# Mutational analysis of a minibinder against a small secreted protein

The target is a small secreted protein from Sordariomycetes.

Target sequence: MHIPRLAALGAALTTTVKAFTPLNITALSTRNGYSVIECWQLTSVPVEARAALNYAVGGDLTRAEWSIIQPRTTVGEAWAPAVQLTVILNGLIRITSPAPPRNASQATPSPSSPGGSSGDDASARPAQTTAYIQPGTVSSSLVIAADLKNASAHAGHFTEFPGDEPTVLVQVPFAGDAAPEHVVLGEGPCERGSWGGGI

Starting binder sequence: MSKKEEIIKFIKENAKKGLTKTIAKEVASLSEEDLAQFGKGTDLYNALVALKNVAKNGEKASPSGEKQHRQAARFAIKDILQAIEDS

Folding the sequences together gives this model.
Amino acid sequence: MHIPRLAALGAALTTTVKAFTPLNITALSTRNGYSVIECWQLTSVPVEARAALNYAVGGDLTRAEWSIIQPRTTVGEAWAPAVQLTVILNGLIRITSPAPPRNASQATPSPSSPGGSSGDDASARPAQTTAYIQPGTVSSSLVIAADLKNASAHAGHFTEFPGDEPTVLVQVPFAGDAAPEHVVLGEGPCERGSWGGGI
Amino acid sequence: MSKKEEIIKFIKENAKKGLTKTIAKEVASLSEEDLAQFGKGTDLYNALVALKNVAKNGEKASPSGEKQHRQAARFAIKDILQAIEDS
């Protein structure tokens, strides 16, 4: 390895070119003053350590909260209180974003007011999508909530815990509301799941 | 006759029989082009995308999460049926 430091850069380049599978996480983000669901591909490069691939899911963290929610609970419209990582340990989260309009004036163009009124534009309101955050998956037991109210004042997300078991979460705010570095792969939840590697 | 109508009929018929896995497998196989026929941004489109996501996530679920994945699939199918009825 050290012998071919410059002469064997090919081996190092080969390793870096195809060495890793990116980590994709479903996220609540903002667009045009609305909460939206996006699929984020984190830019962190995993580190192989013995039997593990280790992905950084953000920088400094502040606190961790363990939460339990009774079965069949509807929270309704909500916003991220901080940019935070959520890990589901049991139960089920159903998230719809943007939240359904509280009244007809914020509806999409079809129902009542195509083109909208001042401040609202049918082309500005994002398409509604739904994500299920499910425990015990390789790919979908995480969600990052970054739809702060000051950036998504027109509508938040709609949260439900519809399963017949308690939902157990760990929620961990990122310091300074600093989301992990990512690229947006698309609208809606990650279709291939959070991790698509061949292991 | 249309592919859209065939998919709706398939879902309704198999839902009456309680065939959750069959519906989830079929919806998971739909291409983006197939899904787009339902109109991006509609309730029915969103419900189908949600089920496809649930089914794909469940393909590699650990045994400990299998129950919750089946529950998620059942709820997603219920949303599809509601969206069909509302359309």
């Amino acid at each position: 390895m050290h012998i071919p430091r410059l002469a064997a850069l090919g081996a190092a380049l080969t390793t870096t070119v195809k060495a890793f599978t990116p980590l994709n996480i479903t996220a609540l983000s903002t667009r045009n003053g609305y909460s939206v669901i996006e699929c984020w591909q984190l830019t962190s490069v995993p580190v192989e350590a013995r039997a593990a691939l280790n992905y950084a899911v953000g920088g400094d963290l502040t606190r961790a909260e363990w939460s339990i929610i009774q079965p069949r609970t509807t929270v309704g419209e909500a916003w991220a209180p901080a940019v935070q990582l959520t890990v589901i340990l049991n139960g089920l989260i159903r998230i719809t974003s943007p939240a359904p309009p509280r009244n007809a004036s914020q509806a999409t163009p079809s129902p009542s007011s195509p083109g909208g009124s001042s401040g609202d534009d049918a082309s500005a309101r994002p398409a509604q999508t739904t994500a299920y955050i499910q425990p015990g998956t390789v790919s979908s037991s995480l969600v990052i909530a970054a739809d702060l109210k000051n950036a998504s004042a027109h509508a938040g997300h709609f949260t439900e815990f519809p399963g017949d078991e308690p939902t157990v979460l760990v929620q961990v705010p990122f310091a300074g509301d600093a989301a992990p570095e990512h690229v947006v792969l698309g609208e809606g939840p990650c279709e291939r799941g959070s991790w698509g590697g061949g292991i | 006759m249309s592919k859209k109508e065939e998919i709706i009929k398939f879902i309704k018929e198999n839902a009456k029989k309680g065939l959750t896995k069959t519906i989830a497998k079929e919806v998971a196989s739909l291409s983006e082009e197939d899904l787009a026929q339902f109109g991006k941004g509609t309730d029915l489109y969103n419900a189908l995308v949600a089920l496809k996501n649930v089914a794909k996530n469940g393909e590699k679920a650990s045994p400990s999460g299998e129950k919750q994945h089946r529950q998620a699939a059942r709820f997603a199918i219920k949303d599809i049926l509601q969206a069909i009825e509302d359309s």

All structures and effects on binding described here are computed predictions rather than measurements.

## Ala50→Met/Gln68→Asn

Ala50→Met/Gln68→Asn is a predicted loss for binding relative to the starting sequence, which serves as the baseline until a design improves on it. The mutations lengthen a side chain in binder helix 4 and shorten one in helix 5. Neither binder is placed reliably on the target, so contacts cannot explain the loss.

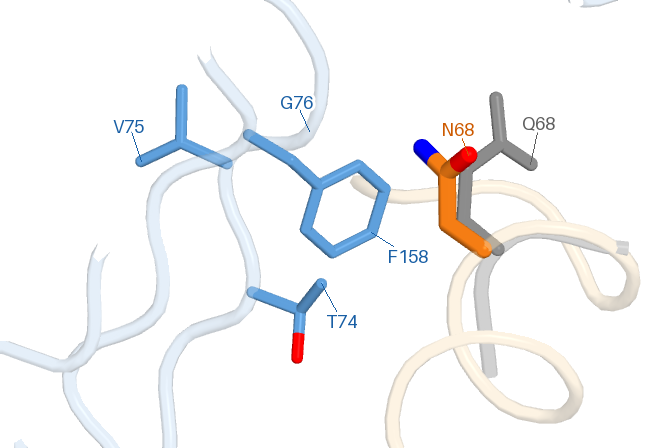
Gln68→Asn, with the old binder laid onto the new pose, showing the old side chain in gray, the new in orange, and target Thr74, Val75, Gly76 and Phe158 in blue. Each close-up shows one of several predicted models, with close polar atoms joined by dashes; the text counts only contacts that most of the models share.

## Lys67→Phe

The Lys67→Phe design shows poorer predicted binding than the baseline. An aromatic ring replaces a flexible, positively charged side chain in helix 5, but with no dependable pose for either binder, the cause remains open.

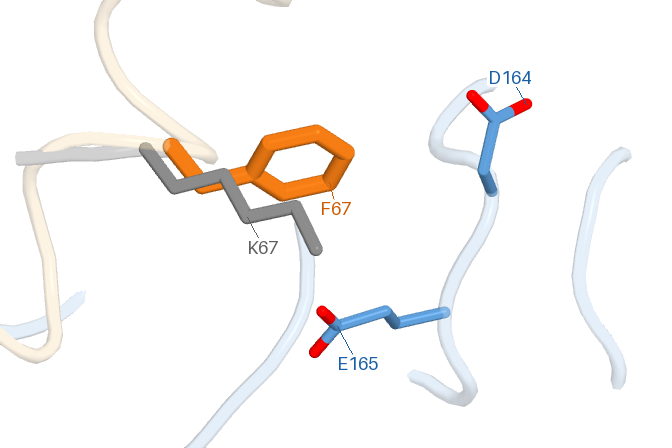
Lys67→Phe with target Asp164 and Glu165.

## His69→Asn

Set against the baseline, His69→Asn is about equal in predicted binding. Exchanging this helix 5 imidazole for a smaller polar amide leaves the binding mode unresolved, and histidine is retained.

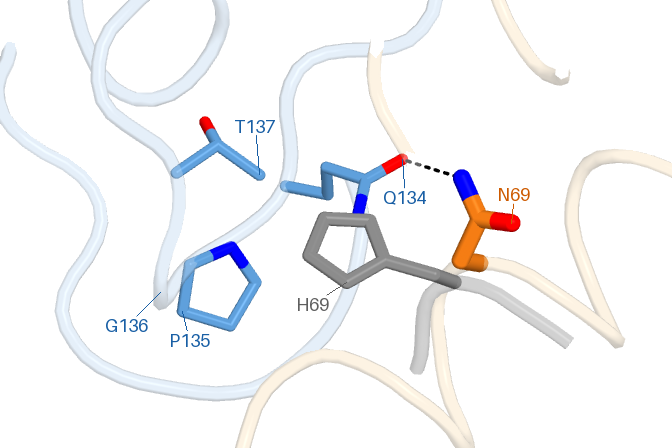
His69→Asn with target Gln134, Pro135, Gly136 and Thr137.

## Val54→Glu

Predicted affinity goes down with Val54→Glu. A charge replaces a hydrophobic side chain in helix 4, which could be costly if the site is buried, although neither model is certain enough to establish this.

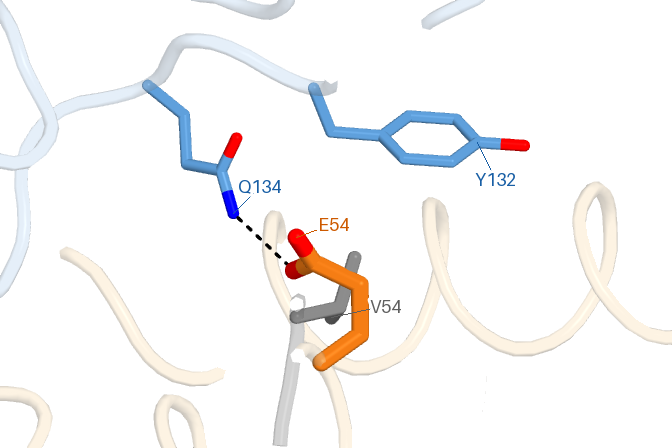
Val54→Glu with target Tyr132 and Gln134.

## Gln71→His

If the binder takes on Gln71→His, its engagement with the target is expected to be impaired. A flexible amide in helix 5 becomes a ring, but there are no trustworthy contacts to compare, and the baseline stands.

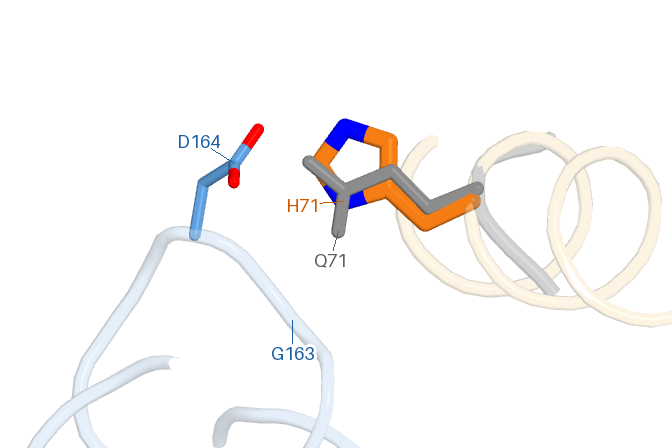
Gln71→His with target Gly163 and Asp164.

## Ala50→Thr/Gln68→Asn

Ala50→Thr/Gln68→Asn is a predicted gain for binding and becomes the baseline. The previously uncertain complex now has a defined pose. Binder Thr50, in helix 4, hydrogen-bonds to the backbone of target Thr130 and rests against target Thr130 and Tyr132. Binder Asn68, in helix 5, lies against target Gly91 and Pro135.

This design differs from Ala50→Met/Gln68→Asn only at position 50, so threonine is preferred to methionine, plausibly because it combines compact packing with a hydroxyl group. Neither mutation is tested alone, so the gain over the start belongs to the pair.

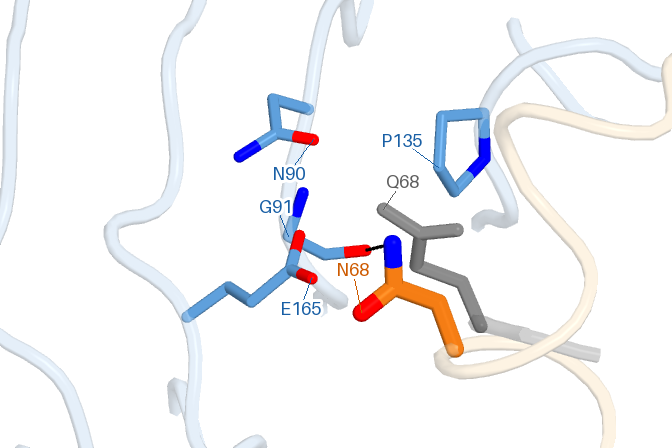
Gln68→Asn with target Asn90, Gly91, Pro135 and Glu165.

## Ala61→Leu/Lys67→Asn

The Ala61→Leu/Lys67→Asn design shows much poorer predicted binding, and the defined pose disappears. In the baseline, binder loop residue Ala61 sits against target Thr137, while binder Lys67 grazes target Asp164 and Glu165. Crowding at the loop or removing a positive charge near these acids could be responsible.

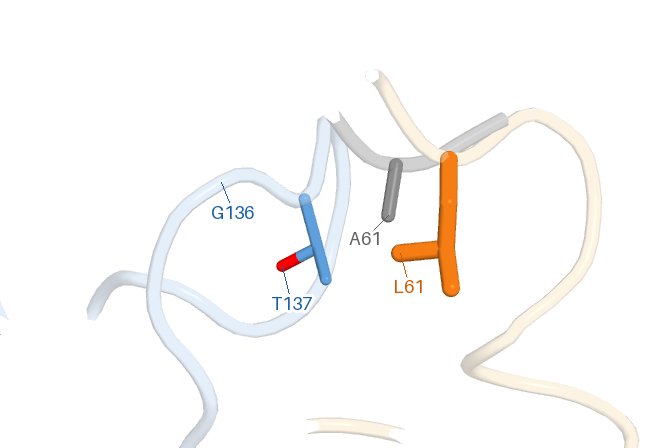
Ala61→Leu with target Gly136 and Thr137.

## Thr50→His/Lys60→Trp

Compared with the baseline, Thr50→His/Lys60→Trp is far inferior in modelled binding, with no reliable placement. Both helix 4 sites receive bulky rings. Histidine may be unable to reproduce threonine's hydrogen bond to target Thr130, and tryptophan may not fit where lysine only brushes target Val138, Gly198 and Ile199.

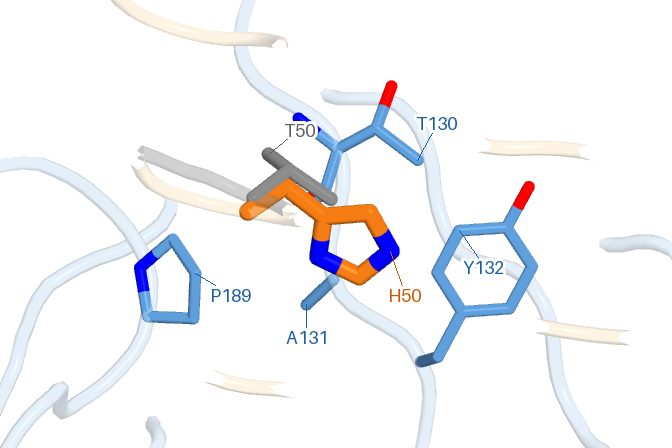
Thr50→His, laid onto the earlier design's pose, with target Thr130, Ala131, Tyr132 and Pro189.

## Asn57→Asp

Computed affinity falls sharply with Asn57→Asp. Binder Asn57, in helix 4, hydrogen-bonds to target Ser139 and contacts target Ser140, whereas the aspartate design has no settled pose. Since the two side chains are nearly the same shape, the likely cause is the added negative charge or the lost hydrogen-bond donor.

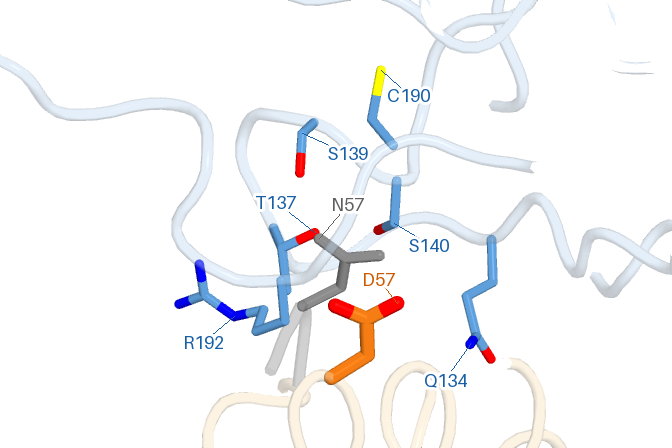
Asn57→Asp with target Gln134, Thr137, Ser139 and Ser140.

## Asn46→Gly/Ala72→Leu

With Asn46→Gly/Ala72→Leu, engagement with the target is expected to weaken, and the pose becomes uncertain. In the baseline, binder Asn46 meets target Thr129, and binder Ala72 nestles against target Leu92, Tyr132 and Gln134. Glycine removes a side chain and may loosen helix 4, while leucine may crowd the helix 5 interface.

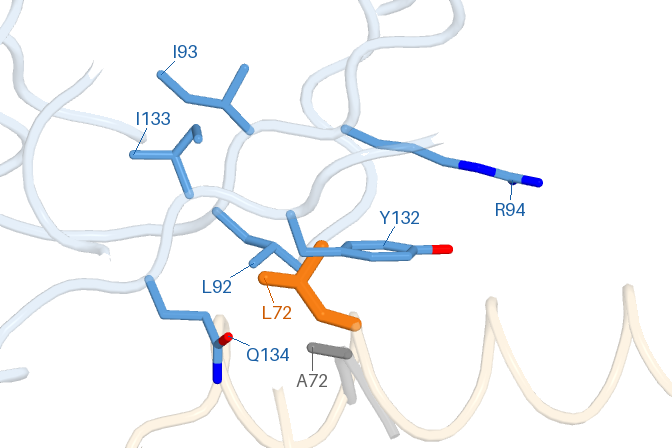
Ala72→Leu, laid onto the earlier design's pose, with target Leu92, Arg94, Tyr132 and Gln134.

## Phe75→Val

Phe75→Val is a large predicted loss for binding. From helix 5, binder Phe75 covers a largely hydrophobic patch formed by target Leu92, Tyr132 and Pro162. The valine design cannot be positioned with confidence, perhaps because this short, β-branched residue fails to reach the patch and is less suited to a helix.

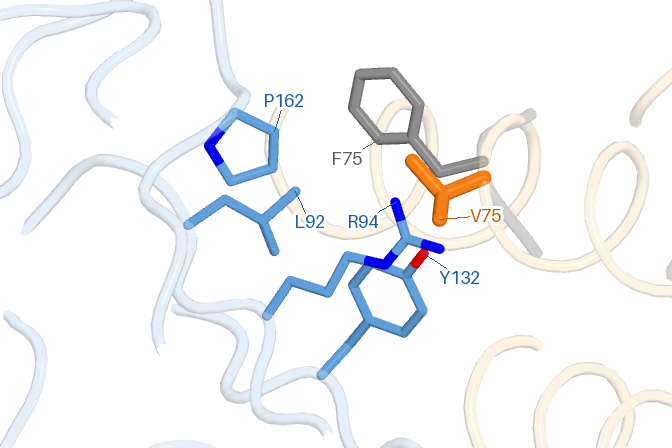
Phe75→Val, laid onto the earlier design's pose, with target Leu92, Arg94, Tyr132 and Pro162.

## Asp43→Thr

The Asp43→Thr design shows poorer predicted binding and lacks a dependable pose. Binder Asp43, in helix 4, makes no persistent contact with the target, so the contacts do not explain the result. An effect on the binder's own helix is possible.

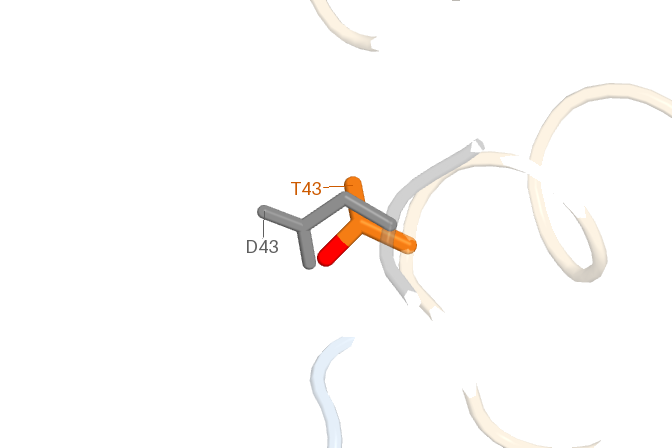
Asp43→Thr, with no target residue near enough to be drawn.

## Ala72→Leu

Set against the baseline, Ala72→Leu alone is far inferior in predicted binding. The fit of binder Ala72 against target Leu92, Tyr132 and Gln134 gives way to an unresolved complex, suggesting that the site has room only for a small side chain. Leucine thus suffices for a loss, although the contacts do not explain why the loss is milder alongside Asn46→Gly.

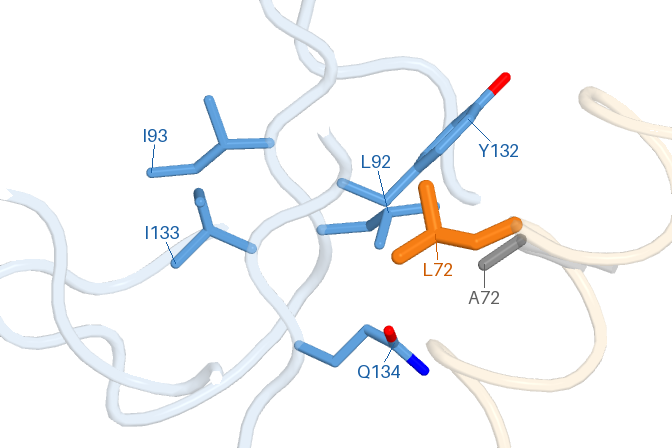
Ala72→Leu, laid onto the earlier design's pose, with target Leu92, Ile93, Tyr132, Ile133 and Gln134.

## Asn53→Leu/Ala61→Leu

Predicted affinity drops steeply with Asn53→Leu/Ala61→Leu, and no clear pose survives. Binder Asn53, in helix 4, touches target Pro189 and hydrogen-bonds to the backbone of target Cys190, a bond that a leucine side chain cannot make. The second leucine adds bulk where binder Ala61 meets target Thr137, so either mutation could contribute.

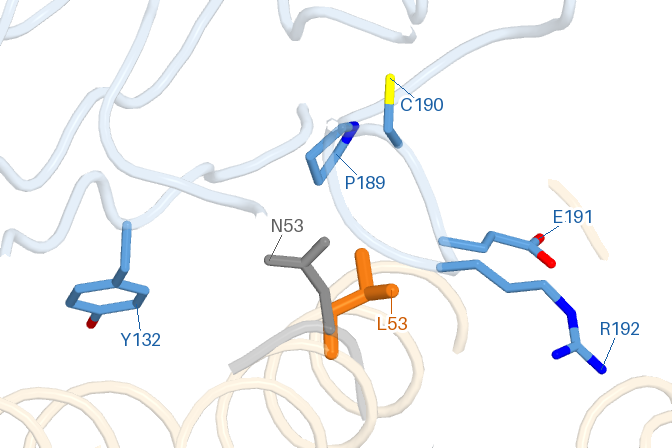
Asn53→Leu with target Tyr132, Pro189, Cys190, Glu191 and Arg192.

## Thr50→Gly/Ala61→Ile

If the binder acquires Thr50→Gly/Ala61→Ile, its engagement is expected to be severely impaired, and its placement becomes unreliable. Glycine removes the side chain that bonds to target Thr130 and contacts target Tyr132, while isoleucine enlarges the loop residue beside target Thr137. Larger residues at binder position 61 repeatedly accompany heavy losses, but always with a second mutation that could account for them.

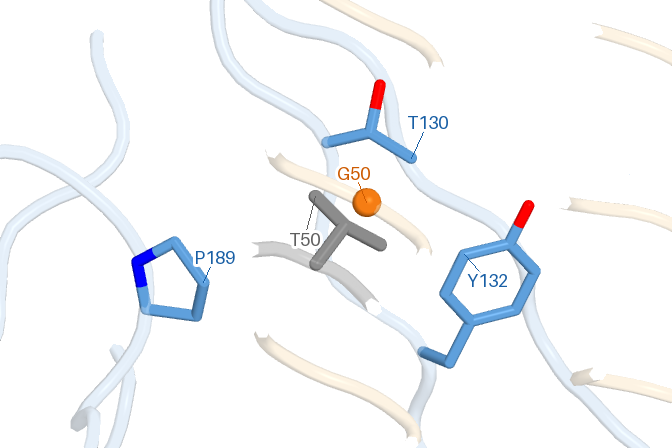
Thr50→Gly with target Thr130, Tyr132 and Pro189.

## Lys60→Leu/Ala76→Ile

Lys60→Leu/Ala76→Ile is a major loss for modelled binding and leaves the pose undetermined. In the baseline, binder Lys60 skims target Val138, Gly198 and Ile199, and binder Ala76, in helix 5, just reaches target Tyr132. Such light contacts need not imply room for branched hydrophobic groups, and the lost lysine charge may also matter.

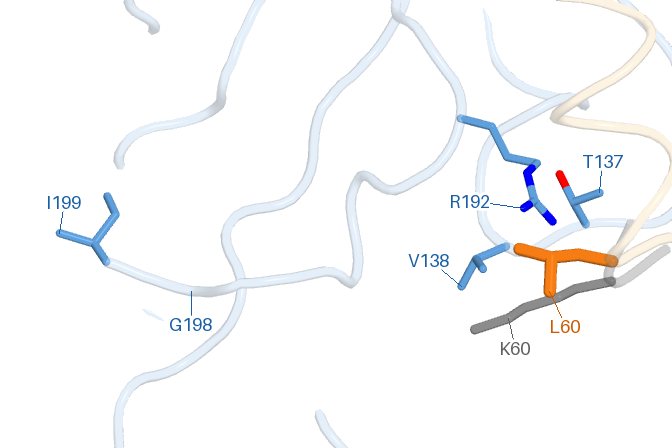
Lys60→Leu with target Thr137, Val138, Arg192, Gly198 and Ile199.

## Phe75→Met

The Phe75→Met design shows much better predicted binding and becomes the baseline, retaining binder Thr50 and Asn68. Methionine keeps the contacts with target Tyr132 and Pro162 but gives up target Leu92, which binder Gln71 now meets. Gln71 also trades its contact with target Gly163 and its hydrogen bond to the target Asp164 backbone for a bond to the target Pro162 backbone. Elsewhere, binder Leu35 reaches target Glu191, and binder Ala61 no longer packs against target Thr137.

Taken with the valine result, this suggests that position 75 needs hydrophobic reach, and that a flexible chain lets the interface settle better than a rigid ring does.

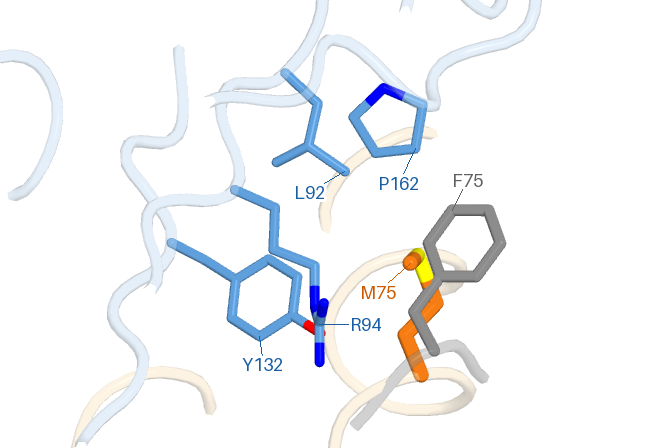
Phe75→Met with target Leu92, Arg94, Tyr132 and Pro162.

## Gly65→Ala

Against the baseline, Gly65→Ala is superior in predicted binding and is kept. Glycine makes only glancing contact with target Pro135 and Gly136, whereas alanine sits against both. Its methyl group probably fills a small gap and may also stabilize binder helix 5.

Binder Val54 gains packing and a hydrogen bond from its backbone to target Gln134, to which binder Asn57 also now bonds. In exchange, Asn57 loses its contact with target Ser140, and the side chain of binder Ser62 loses its bond to the target Gly136 backbone.

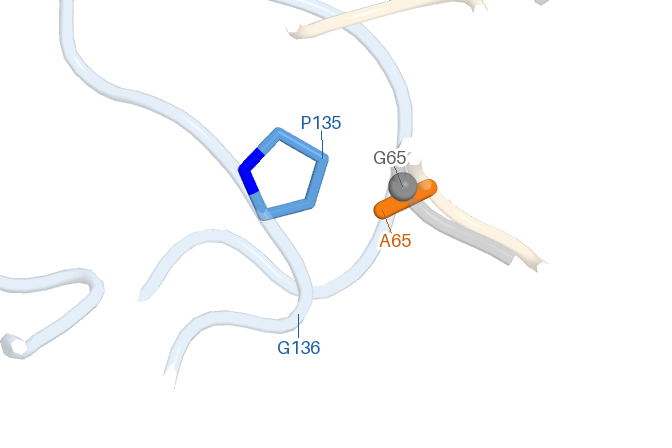
Gly65→Ala with target Pro135 and Gly136.

## The resulting binder

The best design overall carries Ala50→Thr/Gly65→Ala/Gln68→Asn/Phe75→Met. Its predicted binding is far better than that of the start, and its interface is modelled with confidence.

Final binder sequence: MSKKEEIIKFIKENAKKGLTKTIAKEVASLSEEDLAQFGKGTDLYNALVTLKNVAKNGEKASPSAEKNHRQAARMAIKDILQAIEDS

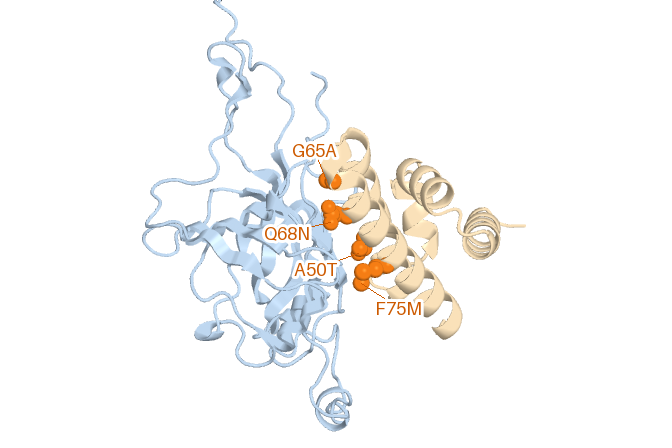
The whole final complex, with the target in pale blue, the binder in pale orange, and side chains that differ from the start as orange spheres.

## What the target asks of a binder

The predictions favor an interface carried by binder helices 4 and 5 around target Tyr132 and Gln134. Its nonpolar positions appear to need closely matched sizes: alanine at binder 65 and 72, valine at 54, and a long, flexible methionine at 75 reaching target Tyr132 and Pro162.

Compact, neutral polar residues are favored alongside them. Binder Thr50, Asn53 and Asn68 hydrogen-bond to the target backbone at Thr130, Cys190 and Gly91, respectively, and binder Asn57 and His69 bond to target Gln134. The final model also has salt bridges from binder Glu32, Lys52 and Asp79 to target Arg192, Glu191 and Arg94, respectively, although no mutation tests them.

The clearest changes to avoid in the binder are leucine at 72, valine at 75 and aspartate at 57. Threonine at 43 is also disfavored, as are glutamate at 54, phenylalanine at 67 and histidine at 71 in the starting background. On the weaker evidence of paired mutations, the predictions favor keeping Lys60, Ala61 and Ala76 over introducing bulky hydrophobic side chains there.